# Side-chain changes in a minibinder for an NYN domain-containing protein

The target was a bacterial NYN domain-containing protein.

Target sequence: MRLSQWRESDSEQQMWEDEKMDRVRQWNLPMSEFIPKPPQRIWRVGVFVDVQNIYMCVKTVFGHAKINYRALRDFLTRDGALVKMVAFTCYDPENRSQVDFMHALALMGYRIVAKPLKRMPDGNIKASMDMEMALEILTSAPHLDELILVTGDGDFAPLVDYLARLGKIIKVIGPDRLTSPDLIRACDYFVNLTQIDGIFAMD

Starting binder sequence: MIDSFFEYLVEILDEFIGNDHLTDLLRFFLRLFSKKFKSSFDNYDDDEDIEEIIEFIIDVFEIFDLFLRLLRIFAKLR

In silico complex, binder last:
């Protein structure tokens, strides 16, 4: 019993580790080994944030927690990637805090696509920006290699399916308990929003 | 009723498009359009305040503009 553990265990562990390192090396091979004349390639990433959906998802699961959009930006740009970020939000023009929030987002580098709220009888965020976001995604996609949707809304699954079939890399960021299973299944990579370092702001 | 109109429109356009992926995408966008139109119509107050009537008309023009953008995009995708 001790002899088989001593020799076969060490040999099997070393072979397993060697195989893992070979896979890592193959995945990291430069494109020049596959292409006789490598193209100059800039990996272009577009990020599309459904501010209202994420606000409602986080509020529903975590109560009064707020998203730290600076932490989100830092996560999205951590590898030095060229990232264009668009935030879709509704705002009440008479609510100074919401106007200041949009200004702060803009200073962080988010391009703002905003629509003023009409005064709603129940105060809910019924002014949806899903059409505006879907159109921006569709018109931007030809110029992007990767699209990242920050939303839990499963209504986007058909758009994600379409873009993935065109060979785009589609990533979704949302809280895993409220992100639609259809959306998670449609995208190439899902990131649980709550796992991003510093994602919750203290207020 | 408006959902039925859009499904009829999709069936007609599907015959001309001939691409199931583009038809599914068209159906997705028309569903979003229908949802936005219903939301604008449901928010209309029957008190008929002139300011509310003007806001409804503005919403209809915005929705129409989005629809025209969609049509231009689909013309390019064919």
């Amino acid at each position: 019993m001790r002899l088989s553990q001593w020799r076969e265990s060490d040999s099997e562990q070393q072979m397993w580790e060697d195989e893992k390192m070979d896979r890592v090396r193959q995945w990291n091979l430069p494109m020049s080994e596959f292409i006789p004349k490598p193209p100059q390639r800039i990996w272009r990433v577009g990020v599309f944030v459904d501010v209202q959906n994420i606000y409602m998802c986080v509020k529903t699961v975590f109560g009064h927690a707020k998203i730290n959009y600076r932490a989100l930006r830092d996560f999205l740009t951590r590898d030095g990637a060229l990232v264009k970020m668009v935030a879709f939000t509704c705002y009440d023009p008479e609510n100074r805090s919401q106007v200041d929030f949009m200004h702060a987002l803009a200073l962080m580098g988010y391009r703002i696509v905003a629509k003023p709220l009409k005064r709603m009888p129940d105060g809910n965020i019924k002014a949806s920006m899903d059409m505006e976001m879907a159109l921006e995604i569709l018109t931007s996609a030809p110029h992007l290699d990767e699209l990242i949707l920050v939303t839990g809304d499963g209504d986007f699954a058909p758009l994600v399916d379409y873009l993935a079939r065109l060979g785009k890399i589609i990533k979704v960021i949302g809280p895993d308990r409220l992100t639609s299973p259809d959306l998670i299944r449609a995208c190439d990579y899902f990131v649980n929003l709550t796992q991003i370092d510093g994602i919750f702001a203290m207020d | 009723m408006i959902d039925s109109f859009f499904e009829y429109l999709v069936e007609i356009l599907d015959e001309f498009i001939g691409n199931d992926h583009l038809t599914d995408l068209l159906r997705f966008f028309l569903r979003l359009f229908s949802k936005k139109f219903k939301s604008s119509f449901d928010n209309y107050d029957d008190d008929e305040d002139i300011e509310e009537i003007i806001e409804f008309i503005i919403d209809v023009f915005e929705i129409f503009d989005l629809f025209l953008r969609l049509l231009r995009i689909f013309a390019k995708l064919r």

All structures and binding effects described here were predicted by computation, and none should be taken as an experimental result.

## The binder's second helix

The first candidate combined F28A in the binder's second helix with R69K in its third, and its predicted interaction lost strength against the parent sequence, at this stage the starting design. The mutations removed an aromatic ring and exchanged one positive side chain for another. Neither sequence could be placed reliably on the target, so no contacts explained the loss.

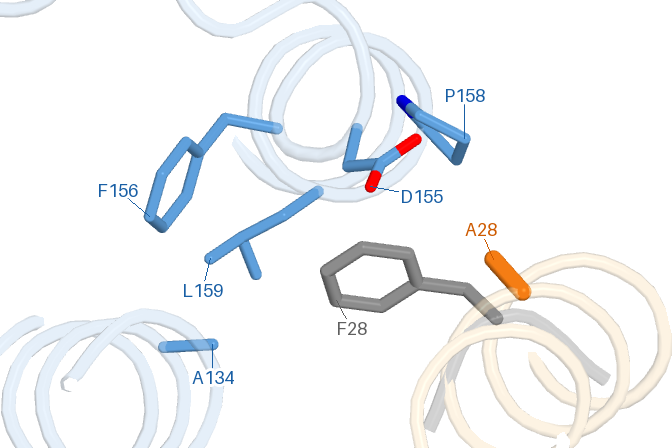
F28A near target A134, F156 and L159, with the old side chain gray, the new one orange and target residues blue. Each close-up shows one of several predicted models, with close polar atoms joined by dashes; only those that persist from model to model count as bonds in the text.

In the F28H and I73E variant, the binder's predicted hold was essentially unchanged. The model did place this candidate: H28 lay against target D155 and P158 and hydrogen-bonded to the D155 backbone, while E73, in the third helix, rested on target L138 and T139. These contacts brought no clear gain, and the starting design remained the parent.

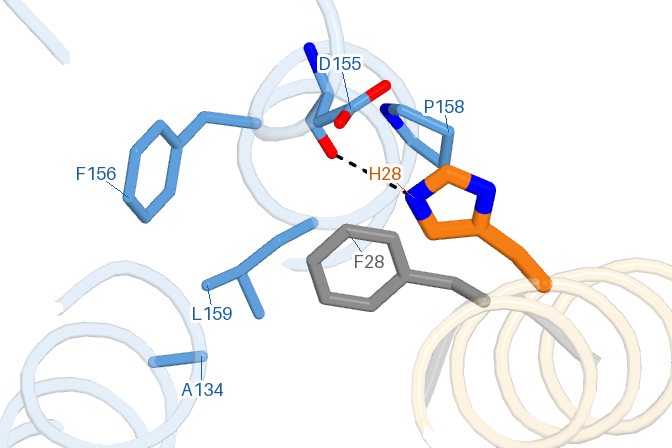
F28H with target D155, F156 and P158.

Judged against the parent sequence, the F28Q and F29L variant had a looser predicted hold. Adjacent rings gave way to a polar amide and a smaller hydrocarbon side chain. Without a dependable placement, neither mutation could be singled out.

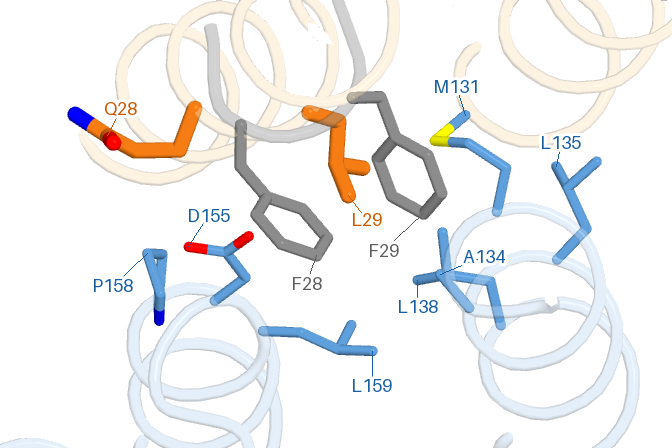
F28Q and F29L with target A134, L138 and P158.

The modelled interaction of the F29W and K36W variant also lost strength. It added two bulky rings to the second helix and removed a positive charge, but its position on the target was too uncertain to show why it fared worse.

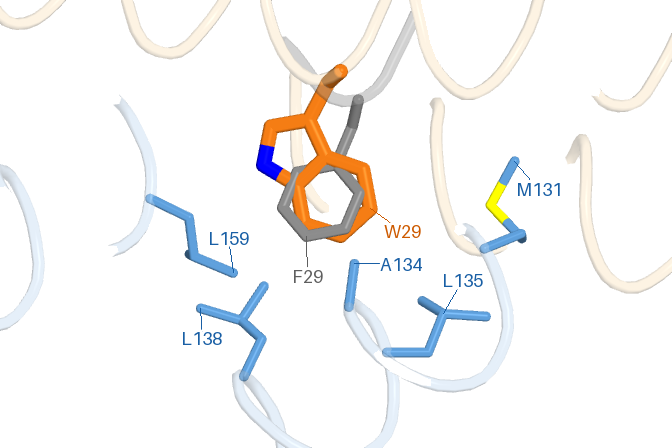
F29W with target M131, L135 and L138.

With L25F and R31D, the predicted hold was weaker. This pair enlarged a hydrophobic side chain and reversed a charge in the same helix. Again there was no trustworthy complex to interpret, and the parent stayed in place.

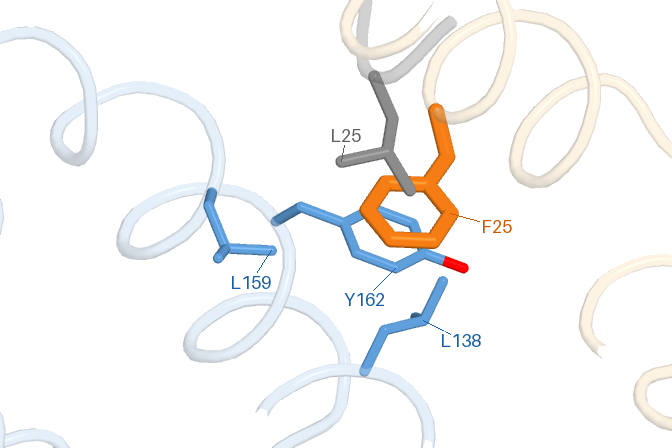
L25F with target L138, L159 and Y162.

Judged against the parent sequence, the K36R variant had a far firmer predicted hold. Where the lysine version had lacked a reliable placement, R36 formed salt bridges with target D130 and E132, hydrogen-bonded to the backbone of S128 and lay against M131. It did so despite the nearby positive charge of target K115.

Both side chains are positive, so charge alone could not account for the gain. Arginine's flat guanidinium group can donate hydrogen bonds in several directions, which probably suited this cluster of acceptors. K36R was carried forward.

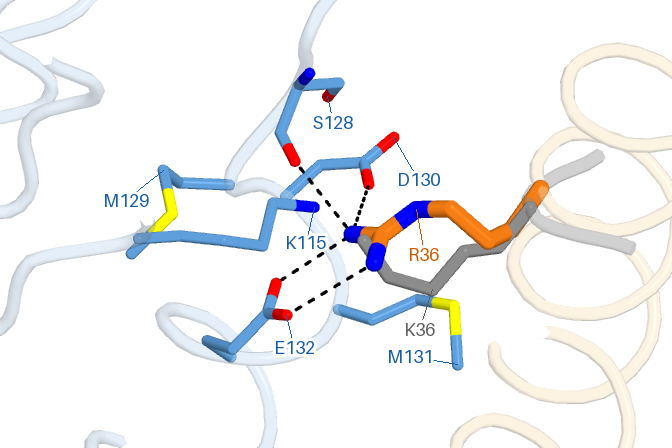
K36R with target K115, S128, D130, M131 and E132.

## Around target Y162 and R165

The candidate carrying H21N, L22D and R69Q gained predicted strength over the parent sequence. Near the start of the second helix, N21 retained the histidine's contacts with target Y162 and R165, including the hydrogen bond to R165. D22 replaced leucine's packing against Y162 with a hydrogen bond, and binder D24 gained a salt bridge to R165. On the third helix, Q69 grazed target L135, whereas the arginine had made no lasting contact.

A more acidic surface near R165 may have helped, although the three effects could not be separated. All three mutations entered the parent.

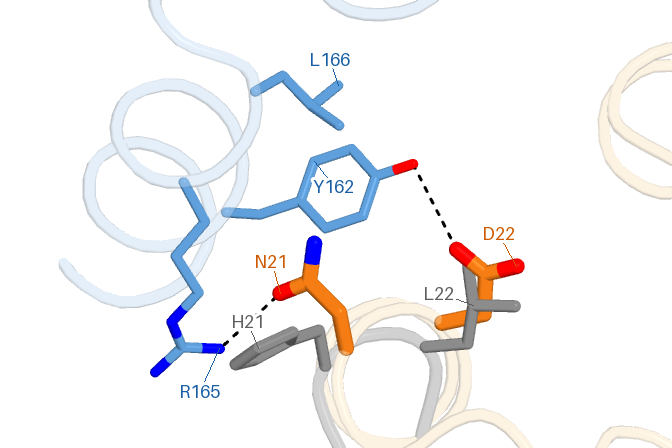
H21N and L22D with target Y162, R165 and L166.

## The surface from target M131 to L138

In the L32E and L66N variant, the predicted hold was much weaker. Binder L32 had rested on target D130 and M131, and L66, from the third helix, on M131, E132 and L135. After the exchange, the model could no longer position the binder with confidence. Polar groups are costly to bury against methionine and leucine, and E32 may also have been repelled by D130. The pair was discarded.

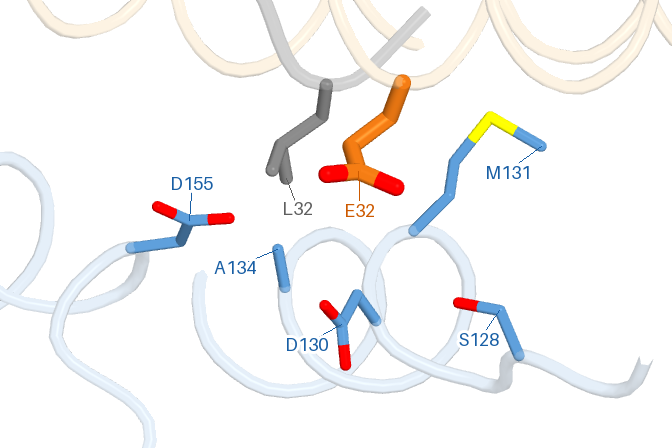
L32E with target D130, M131 and A134.

Compared with the parent sequence, the F29L and I63A variant had a firmer predicted hold. F29 had covered target A134, L135 and L138, while L29 only brushed L138. Position 63, in the third helix, stayed in slight contact with target M131. Elsewhere, binder L70 gained packing against M131 and A134, and F28 against target D155, although the D22 hydrogen bond and the L66 contact with L135 disappeared.

Smaller side chains may have let their neighbours settle closer. F29L had also appeared in an earlier, weaker candidate, but with a different companion mutation and parent. Both mutations were kept.

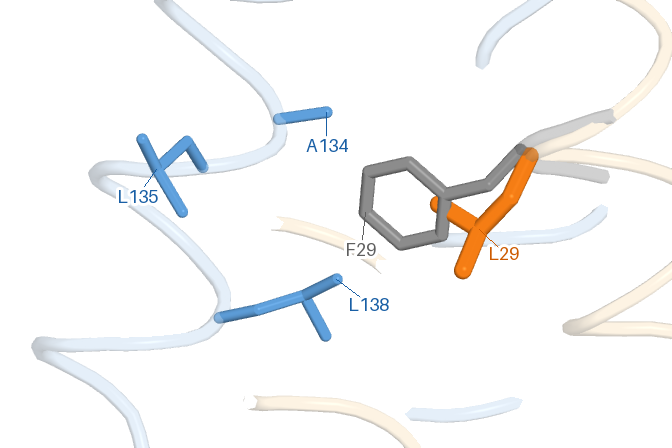
F29L with target A134, L135 and L138.

The I73T variant kept about the predicted strength of the parent sequence. Threonine, branched like isoleucine but smaller and polar, still lay against target L138. Binder L77 gained contact with target P142 and lost Y162, while L25 lost L138. Position 73 appeared tolerant, but the mutation was not adopted.

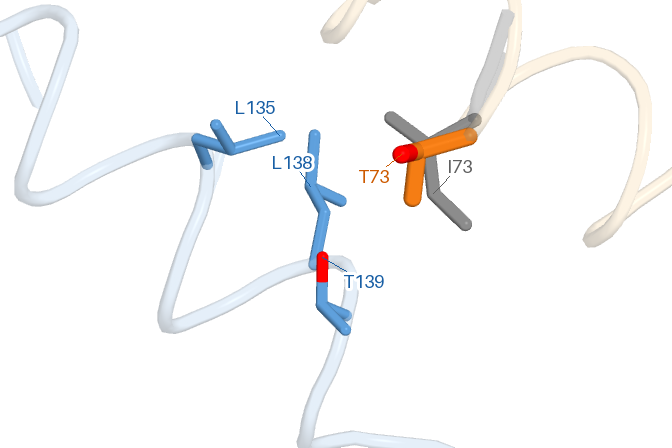
I73T with target L135, L138 and T139.

## The edge near target K118 and M120

With D14S, E48G and E55Q, the predicted hold was stronger. Positions 14, in the first helix, and 48, in a loop, had no persistent target contact before or after. In the third helix, E55 had lightly touched target K118, and Q55 did not. Binder N43 gained contact with target M120, while L77 lost Y162.

These contacts did little to explain the gain. Each mutation removed a negative charge from an acidic binder, which might have eased repulsion from the target's acidic groups. All three were carried forward.

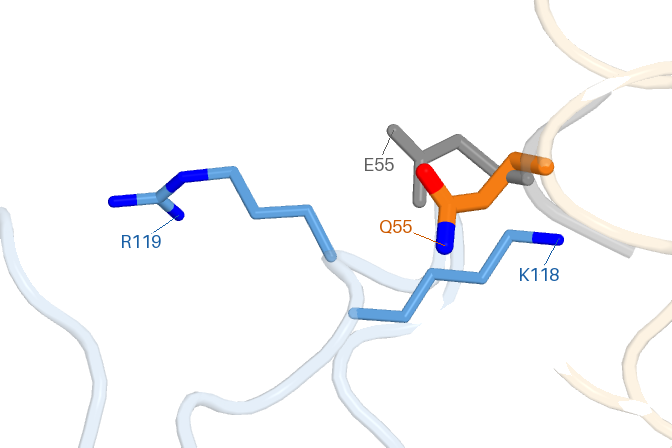
E55Q with target K118 and R119.

## The second and third helices across the target's face

Judged against the parent sequence, the L32V and L70G variant had a far looser predicted hold. V32 preserved the contacts with target D130 and M131. L70 had spanned target M131, A134 and L135, whereas G70 only skimmed L135. Binder L77 also shifted from L138 to Y162.

Glycine probably left a cavity and may have destabilized the third helix, though L32V could have contributed. A new salt bridge from binder K35 to target D153 and renewed L66 packing against L135 did not compensate, and the candidate was dropped.

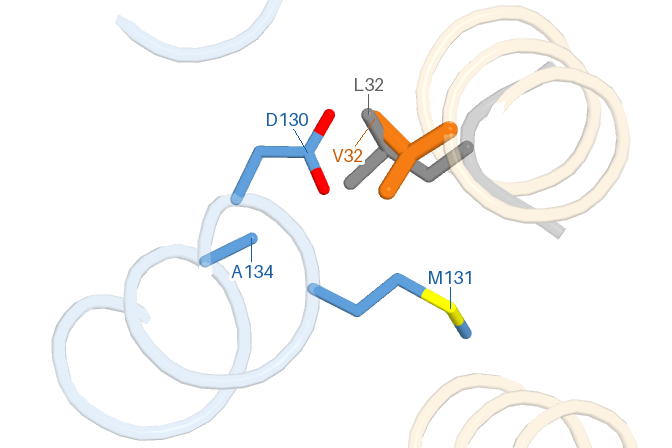
L32V with target D130, M131 and A134.

The modelled interaction of the S39I, D59E and I73T variant stayed at about the parent's strength. In the second helix, I39 packed against target K126 and A127, where serine had only grazed K126. In the third, E59 remained marginal to target K118, and T73 met L138 and T139.

Among other shifts, binder K35 gained a salt bridge to target D153 while D24 lost its bridge to R165. Gains and losses may have cancelled, and the parent was retained.

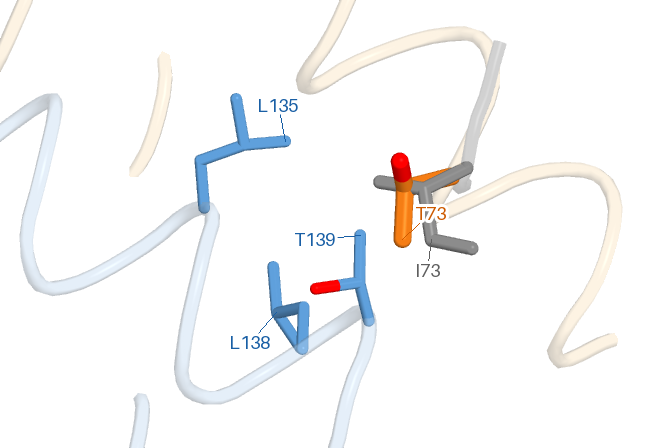
I73T with target L135, L138 and T139.

When I73T was tried alone on the current parent, the predicted hold was again effectively unchanged. T73 maintained the contact with target L138, and binder L25 again lost it. Isoleucine stayed, although its extra hydrophobic bulk seemed to matter little.

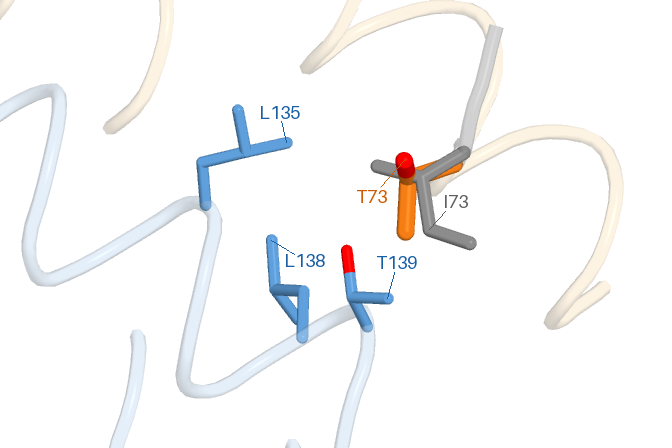
I73T with target L135, L138 and T139.

Against the parent sequence, the R36Q, A63G and L77R variant had a much looser predicted hold. Q36 still touched target M131 but lost the salt bridges to D130 and E132 and the hydrogen bond to S128. G63, like alanine, scarcely reached M131. Near the end of the third helix, R77 gave up leucine's contact with target L138 for packing and a hydrogen bond with Y162.

Given the earlier K36R result, losing the arginine's network was the likeliest cause, though the other mutations may have added to it. None was kept.

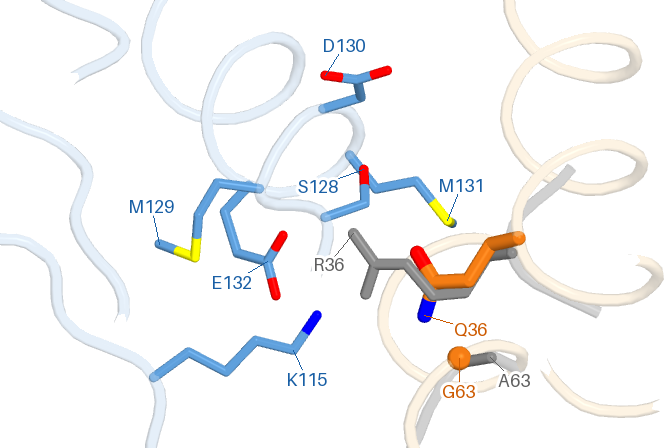
R36Q and A63G with target S128, D130, M131 and E132.

The L70V variant lost a great deal of predicted strength against the parent sequence. Valine only brushed target M131 and L135 and no longer reached A134. Binder R36 lost its packing against M131, L66 against E132 and L77 against L138, despite a few gains elsewhere.

This single mutation showed that hydrophobicity alone was not enough at position 70. Together with the glycine candidate, it suggested that leucine's reach, and perhaps its greater preference for helices, mattered. L70 was retained.

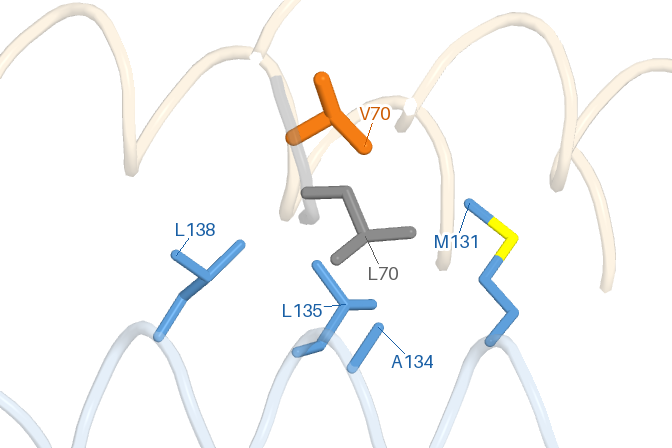
L70V with target M131, A134 and L135.

In the N21D, D24N and L66I variant, the predicted hold was about the same as the parent's. D21 formed a salt bridge with target R165 but lost contact with Y162, while N24 gave up its bridge to R165 and only grazed P158. I66 preserved the packing against target M131 and E132. The salt bridge had in effect moved along the helix, which may explain the even result. The parent was kept.

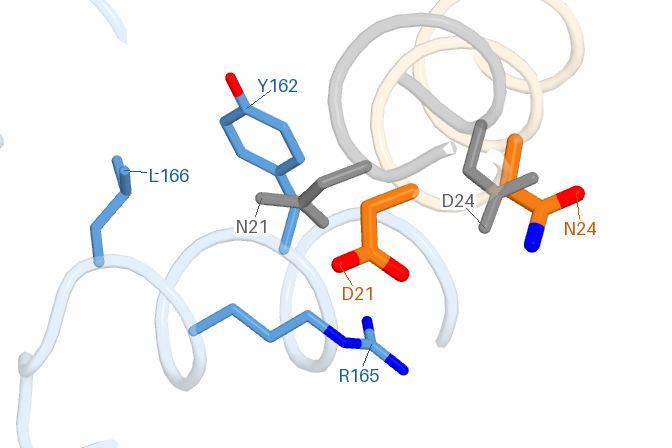
N21D and D24N with target Y162, R165 and L166.

## The interface as a whole

The best design carried D14S, H21N, L22D, F29L, K36R, E48G, E55Q, I63A and R69Q. It had a confidently modelled interface and was predicted to bind far better than the starting design.

Final binder sequence: MIDSFFEYLVEILSEFIGNDNDTDLLRFLLRLFSKRFKSSFDNYDDDGDIEEIIQFIIDVFEAFDLFLQLLRIFAKLR

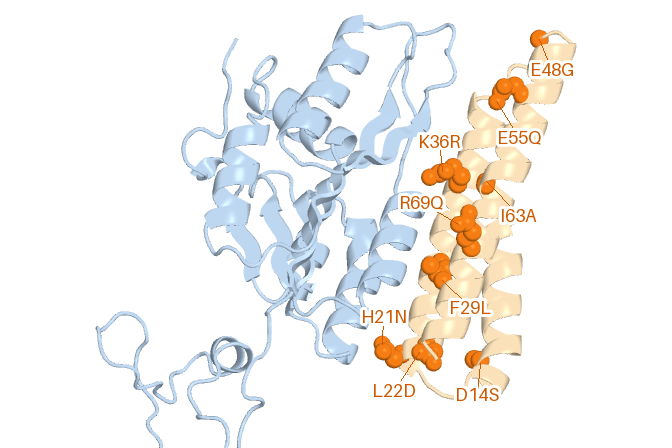
The final complex, with the target pale blue, the binder pale orange and side chains that differ from the start shown as orange spheres.

The predictions favored two binder positions most clearly: arginine at 36, engaging target S128, D130 and E132, and leucine at 70, covering target M131, A134 and L135. Hydrophobic side chains surrounded them, with binder L32, F33 and L66 against target M131, F28 against A134, F156, P158 and L159, and L25, I73 and L77 against L138.

At the margins, the models favored complementary charges. An aspartate at binder position 24 or 21 paired with target R165, binder K35 with target D130 and D155, and binder D42 with target K126. Smaller side chains at 29 and 63 and fewer acids at 14, 48 and 55 were favored as groups, while threonine at 73 was tolerated.

The predictions argued against shortening L70 or returning to lysine at 36. With less certainty, because the mutations came in combination, they also disfavored glutamine at 36 and polar replacements for the leucines at 32 and 66.